The target was a putative surface protein with fasciclin (FAS1) repeats from Sphingobacteriaceae.

Target sequence: MKKVILSAAFAALIALTNAQAQTADSTQANATAQPTQAAPTGDVTQAIGASGYNASLATAIKTAGLETTLKGAGPFTVFAPSDQAFASVPAGDSLLTQQPKLAAALKNHIISGKYSKDDIIKALTAGKGVATLNTIEGGTVTLKVNENKNLELSDAFGNKALVTVFDVEGTNGTVHVINNVLIPKQ

Starting minibinder, 64 residues: SYAGMNKAEALKALNAKYDAIFAELEALMEEGEGTERGEEVDEEWESNVFDRSYERFLILQYVP

Folding the sequences together gives this model.
């Protein structure tokens, strides 16, 4: 009890005294978070297309015939692979040339419901470090913080990806950028 | 700020910043496990994971 109080009070006391001497820089460093986006004006497909990170995914959504689905009411949460993630897919696993395979793979990235960064944090705490979300086809993905302190997304096929940019908002949902494509196996 | 740094230098600075933050929070988590305060520290720890991930992404995208 005294160790917990001392540690919390010690941390608060140290932050208070250092803050008085170096407040601007320390406060900025601790408060550095992803800027809040302006209110969205388009759906998640438009947010993906405008993000600057997801041009390959935007093309893949159109090729797969999923644009109409993602313009629906939702709400949706899309774990959107970056262009770099798409470039890393082996040529033998070319999803863009087989539309039924592509559609299934992309649906593995689409979550039923809206889950912001804050929603994910609350879900992780409530789940004692693990959050489980359902894809629009009833599959599951899990989120946890891995041993390297990165937010790791895992699917039912054993694929893993790291979440890198979050809360790219659309009018019907939220987009989070990931660094790998979740390709269904078997 | 990462002005004047290459990617490797910027990532090292990022890791040093967050290693210190995580070390402090993890000590509080150990002492507060199973309490209401422990859950608040857990959420702060997780929030810093997200903040670090975004800063790392910015370094990888924009630092030469």
């Amino acid at each position: 009890m005294k160790k917990v109080i001392l540690s919390a009070a010690f941390a608060a006391l140290i932050a208070l005294t250092n803050a008085q001497a170096q407040t601007a820089d320390s406060t900025q460093a601790n408060a550095t978070a992803q800027p809040t986006q302006a209110a969205p004006t388009g759906d998640v497909t438009q947010a993906i297309g405008a993000s600057g990170y997801n041009a390959s995914l935007a093309t893949a959504i159109k090729t797969a015939g999923l644009e109409t689905t993602l313009k629906g009411a939702g709400p949706f949460t899309v774990f959107a692979p970056s262009d770099q993630a798409f470039a890393s897919v082996p040529a033998g696993d070319s999803l863009l040339t087989q539309q039924p395979k592509l559609a299934a793979a992309l649906k593995n990235h689409i979550i039923s419901g809206k889950y912001s960064k804050d929603d994910i944090i609350k879900a992780l705490t409530a789940g004692k470090g693990v959050a489980t979300l359902n894809t629009i086809e009833g599959g599951t993905v899990t989120l946890k913080v891995n041993e390297n302190k990165n937010l790791e997304l895992s699917d039912a096929f054993g694929n893993k990806a790291l979440v890198t940019v979050f809360d790219v908002e659309g009018t019907n949902g939220t987009v989070h950028v990931i660094n790998n494509v979740l390709i269904p196996k078997q | 700020s990462y002005a004047g740094m290459n990617k490797a230098e910027a990532l090292k600075a990022l890791n040093a910043k967050y290693d210190a933050i995580f070390a402090e929070l993890e000590a509080l988590m150990e002492e507060g496990e199973g309490t209401e305060r422990g859950e608040e520290v857990d959420e702060e720890w997780e929030s810093n994971v997200f903040d670090r991930s975004y800063e790392r992404f910015l370094i990888l995208q924009y630092v030469p």

All structures here were computed, and every verdict on binding is a prediction from a modeled interface rather than a measurement.

The first variant, V49H, replaced a valine on the binder's second helix that rested against target Val145. Predicted binding was far weaker than for the start, and the variant could not be placed reliably on the target. A larger, polar histidine probably fit poorly where a small hydrophobic side chain had sat.

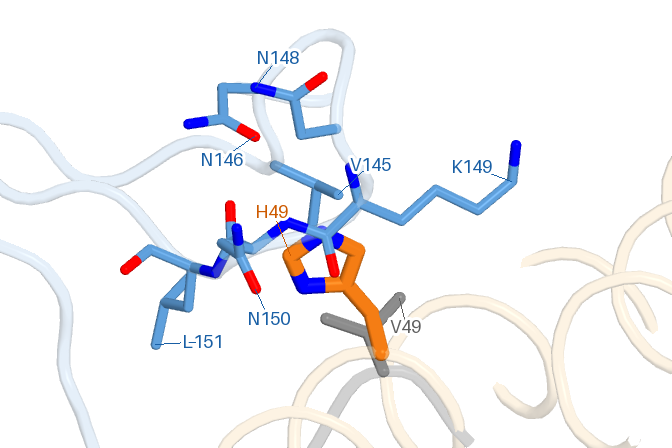
V49H overlaid on the earlier pose near target Val145 and Asn150, with the old side chain gray, the new one orange and target residues blue. In every panel, a dashed line is a polar contact in that particular model; the text goes by what most predictions agree on, which may be fewer bonds.

F50Y added a hydroxyl to binder Phe50, whose ring lay among target Lys117, Ile120, Ile121, Leu151 and Phe166. The swap was predicted to be neutral and was not kept. The binder shifted, Tyr50 retained those neighbors except Ile120, and binder Glu46 lost its hydrogen bond to target Thr125. This largely hydrophobic patch seemed to tolerate a hydroxyl without rewarding it.

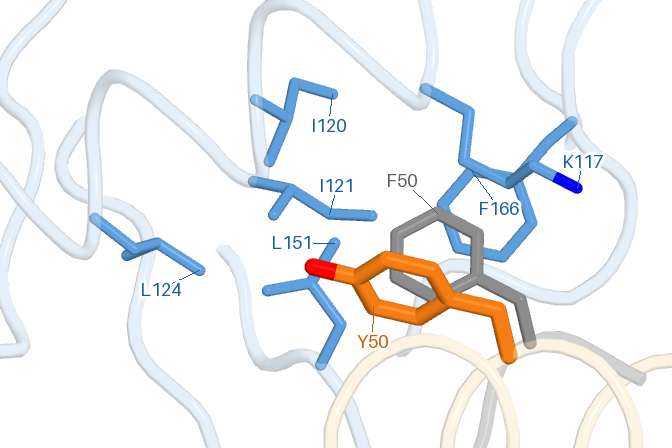
F50Y among target Lys117, Ile120, Ile121, Leu151 and Phe166.

Farther along the second helix, E55N changed a glutamate that only grazed target Thr32. Predicted binding was essentially unchanged, so the start remained the running best. Asn55 lay against Thr32 and hydrogen-bonded to its backbone, but a bond to a loop may do little more than replace one to water.

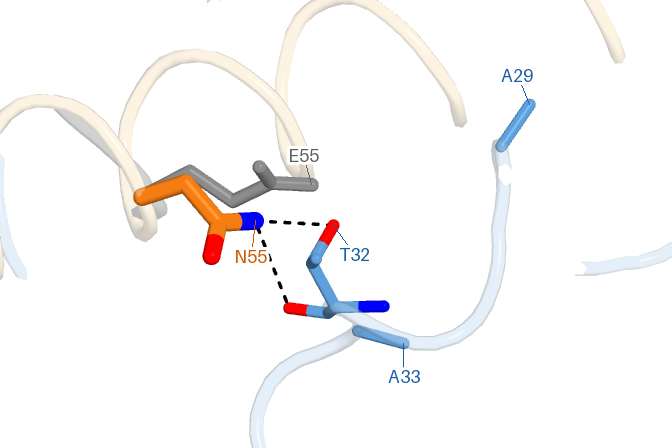
E55N beside target Thr32 and Ala33.

On the binder's first helix, F22R replaced the phenylalanine lying against target Lys149. This was computed to be strongly unfavorable, and no dependable binding arrangement emerged. An aromatic ring can cover a lysine's hydrocarbon stem and attract its charge, whereas arginine would likely repel it.

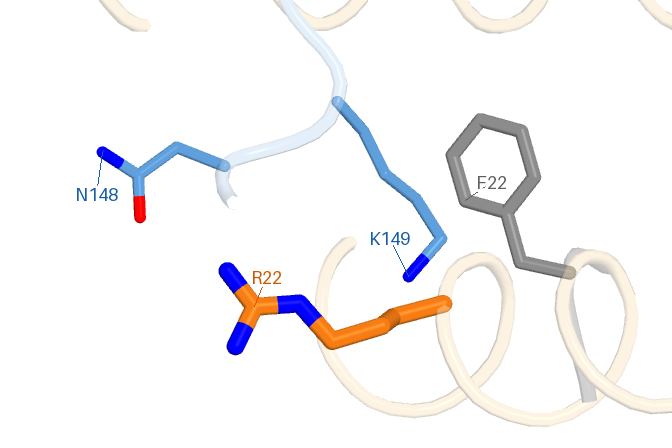
F22R overlaid on the earlier pose near target Asn148 and Lys149.

F22Q+Y54T changed that same partner of target Lys149 along with binder Tyr54, which touched target loop residues Gln34 and Pro35. The pair was predicted to impair binding severely, leaving the binder's position uncertain. Trading aromatic rings for smaller polar groups plausibly removed useful packing, although the cost could not be divided between the swaps.

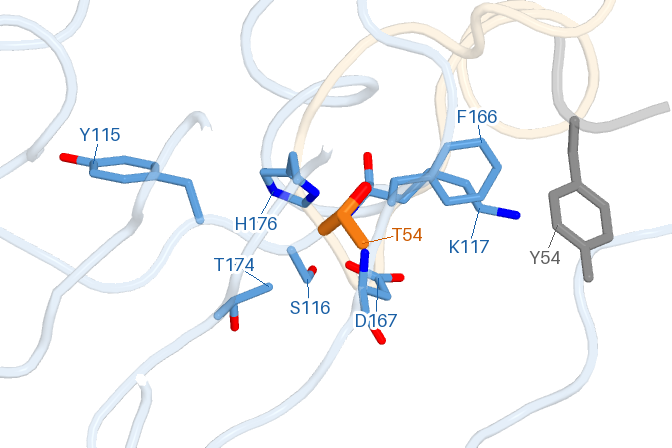
Y54T overlaid on the earlier pose, with target Lys117, Phe166 and Asp167.

E26K reversed the charge of first-helix Glu26, which formed a salt bridge with target Lys149. Predicted binding was weaker, and the model settled on no trustworthy placement. The likely cause was that an attraction to Lys149 had become a repulsion.

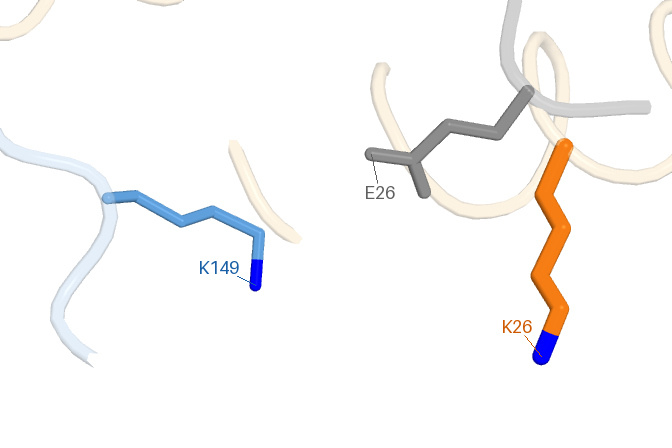
E26K beside target Lys149.

F50I, also made on the start, put isoleucine in place of the ring contacting target Lys117, Ile120, Ile121, Leu151 and Phe166. It was predicted to improve binding and became the running best. The binder moved, with Ile50 touching Lys117, Ile121 and Phe166. The reduced contact did not itself explain the gain; perhaps a smaller aliphatic side chain let the helix seat more comfortably.

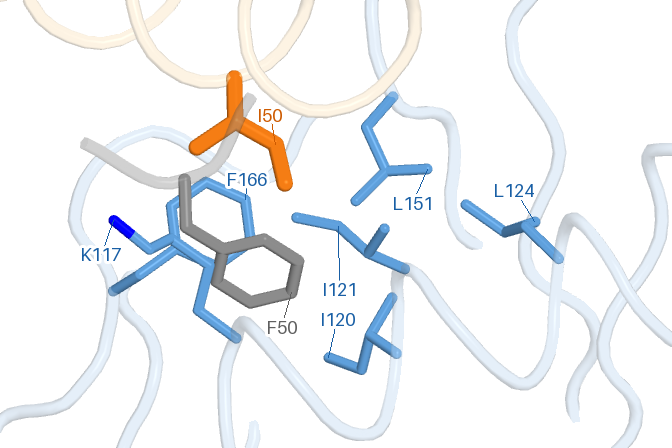
F50I among target Lys117, Ile121, Leu151 and Phe166.

E46Y replaced a second-helix glutamate that leaned on target Ile121 and Leu124 and hydrogen-bonded to Thr125. The swap was computed to be favorable and was carried forward with Ile50. In an adjusted pose, Tyr46 lay against target Ile121, Leu124, Thr125 and Val145 and hydrogen-bonded to the backbone of Gly129. Its ring probably suited this nonpolar surface better than a carboxylate, while its hydroxyl could reach the adjoining loop.

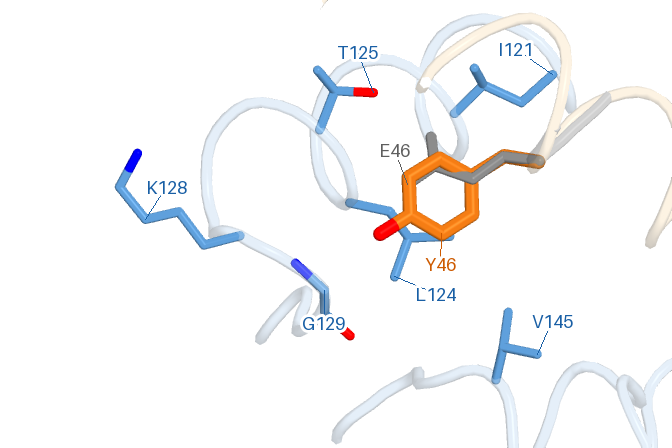
E46Y near target Ile121, Leu124, Gly129 and Val145, with the old binder overlaid on the new pose.

F22Y+S53H altered binder Phe22, against target Lys149, and binder Ser53, which lightly brushed target Asn150, Leu151, Val163 and Thr164. Predicted binding was much weaker than for the running best. Tyr22 still met Lys149, while His53 pressed against target Leu151 and Leu162 and hydrogen-bonded to the Val163 backbone. The shifted binder gained contacts, including a salt bridge from its Asp51 to target Lys117, but its Glu43 and Tyr46 left target Ile121, and its Val49 left target Asn150. Histidine may have levered the helix out of place, though Tyr22 could also have been responsible.

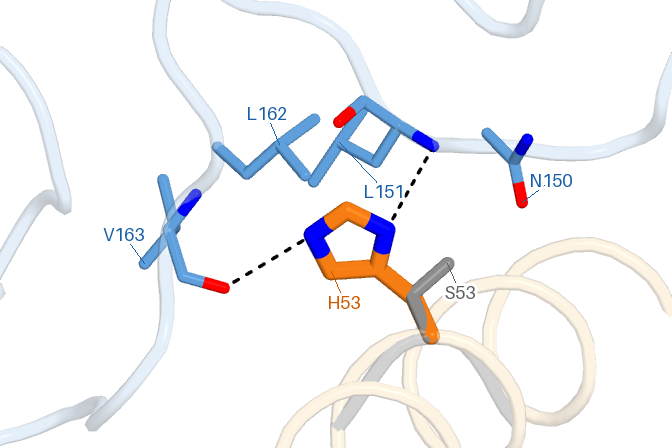
S53H near target Leu151, Leu162 and Val163, with the old binder overlaid on the new pose.

A10M+E44Q+Y46W changed binder Ala10 and Glu44, neither in lasting contact with the target, and Tyr46, which spanned target Ile121, Leu124, Thr125 and Val145 and bonded to the Gly129 backbone. The combination was predicted to be highly deleterious. With the binder repositioned, Trp46 covered a similar surface but hydrogen-bonded to Thr125 instead. The bulkier ring or the lost backbone bond may have mattered, but the other swaps could not be ruled out.

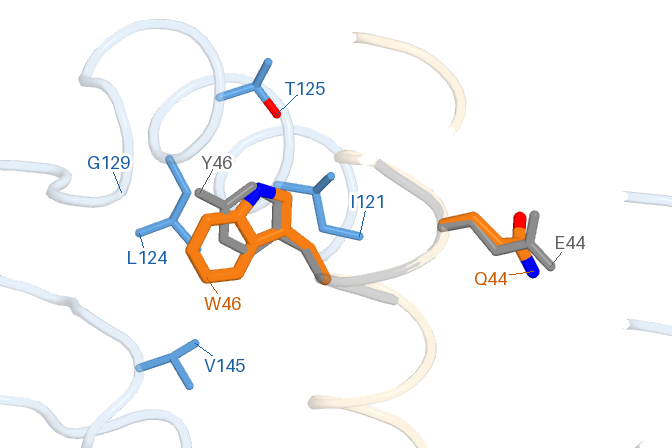
Y46W+E44Q with target Ile121, Thr125 and Gly129, the old binder overlaid on the new pose.

R52Y exchanged a second-helix arginine that hydrogen-bonded to target Asn150. Predicted binding stayed about level, and the running best kept Arg52. The pose changed and Tyr52 rested on target Lys149, suggesting that a polar contact had been traded for packing of similar worth.

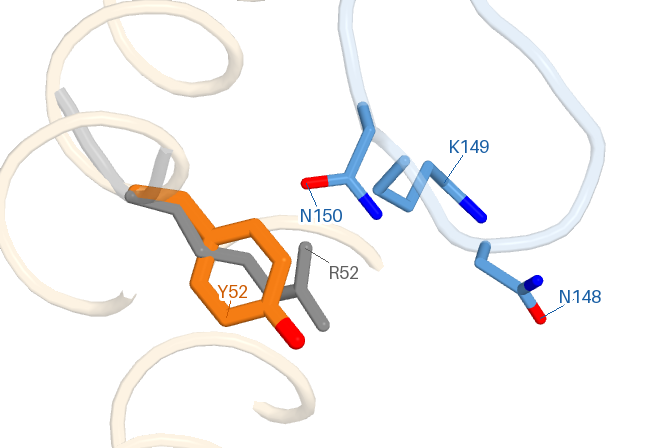
R52Y near target Lys149 and Asn150, with the old binder overlaid on the new pose.

E39D+E43D shortened two acidic side chains on the second helix: Glu39 touched target Thr125, and Glu43 touched target Ile121 and Thr125. Together they were predicted to be beneficial, and both joined the running best. Asp39 stayed against Thr125, while Asp43 met Ile121 and hydrogen-bonded to Thr125. As the binder resettled, its Asp42 reached Thr125 and its Arg52 bonded to the backbone of target Lys149. Shorter side chains may have allowed a closer approach, though neither swap was tested alone.

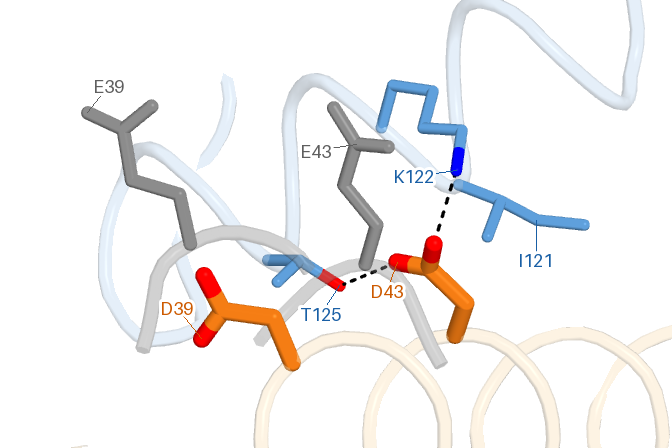
E39D+E43D facing target Ile121, Lys122 and Thr125.

W45Y replaced binder Trp45, which lay against target Val145 and Lys149. Predicted binding was stronger, making this the running best. Tyr45 only skimmed those residues in the altered pose, so its contacts offered no clear explanation. Less bulk may have helped neighboring side chains settle.

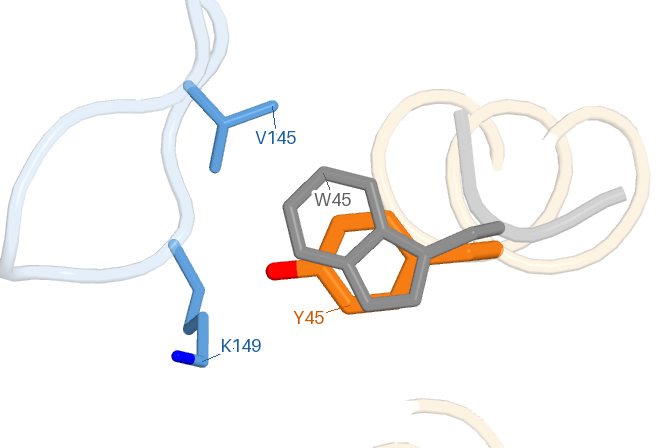
W45Y beside target Val145 and Lys149.

R52E reversed the charge of binder Arg52, which by then hydrogen-bonded to target Asn150 and the backbones of Asn148 and Lys149. The swap was computed to be unfavorable and was dropped. The binder shifted, bringing its Tyr46 against target Gly129, but Glu52 hardly reached Lys149. Glutamate probably supplied neither arginine's hydrogen-bond donors nor the packing that tyrosine had offered in their place.

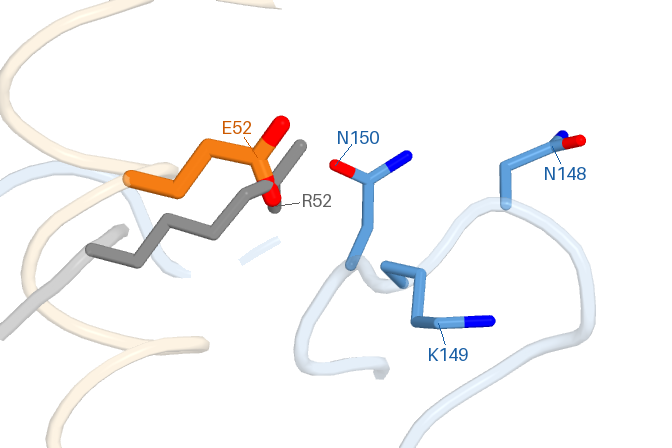
R52E beside target Asn148, Lys149 and Asn150.

G32Y+I50L+R52Y changed first-helix Gly32, which had no persistent target partner; binder Ile50, against target Lys117, Ile121 and Phe166; and binder Arg52, bonded to the target's Asn148–Asn150 loop. This variant was predicted to improve binding and became the running best. Tyr32 found no steady partner either, Leu50 added target Leu151 to the earlier contacts, and Tyr52 lay on target Lys149. Binder Asp51 gained a salt bridge to target Lys117, binder Ser53 bonded to the Leu151 backbone, and binder Tyr46 met target Gly129, while binder Tyr54 left target Pro35. Leucine's shape may have suited the hydrophobic patch, but no single swap could be credited.

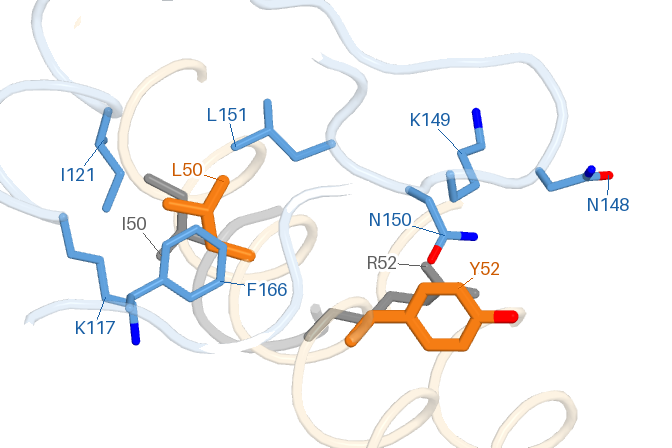
I50L+R52Y with target Lys117, Ile121, Lys149, Leu151 and Phe166.

The overall best carried G32Y+E39D+E43D+W45Y+E46Y+F50L+R52Y. Its predicted binding was far stronger than that of the start, and its interface was modeled with confidence.

Final sequence: SYAGMNKAEALKALNAKYDAIFAELEALMEEYEGTERGDEVDDEYYSNVLDYSYERFLILQYVP

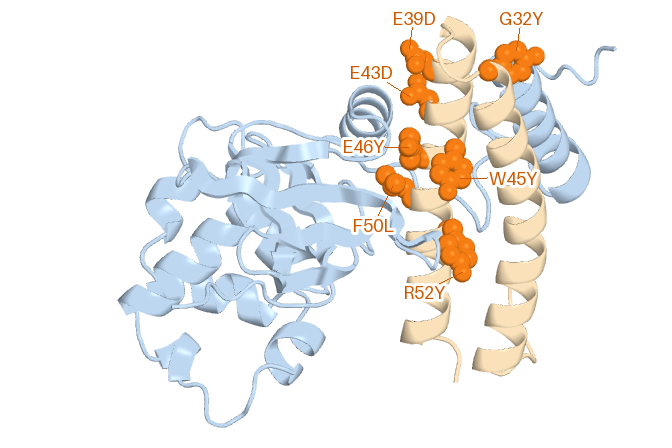
The whole final complex, with the target pale blue, the binder pale orange and side chains that differ from the start as orange spheres.

The predictions favored a binder whose second helix presented moderately sized hydrophobic side chains: Val49 against target Val145, and leucine or isoleucine at position 50 against target Lys117, Ile121 and Phe166. Tyrosine suited binder position 46, covering target Ile121 and Leu124 while bonding to the Gly129 backbone, and aspartates were favored together at 39 and 43, beside target Thr125. Around target Lys149, the favored binder residues were aromatic or acidic: Phe22 and Tyr52 for packing, Tyr45 for a hydrogen bond in the final model, and Glu26 for a salt bridge. Binder Tyr54 and Phe57 extended the aromatic contact to target Val165.

The predictions disfavored positive charge at binder positions 22 and 26, histidine at 49 and glutamate at 52, and preferred tyrosine over tryptophan at 45. Gln22, Tyr22, Trp46, His53 and Thr54 also warranted caution, although each appeared only in a combination computed to be unfavorable.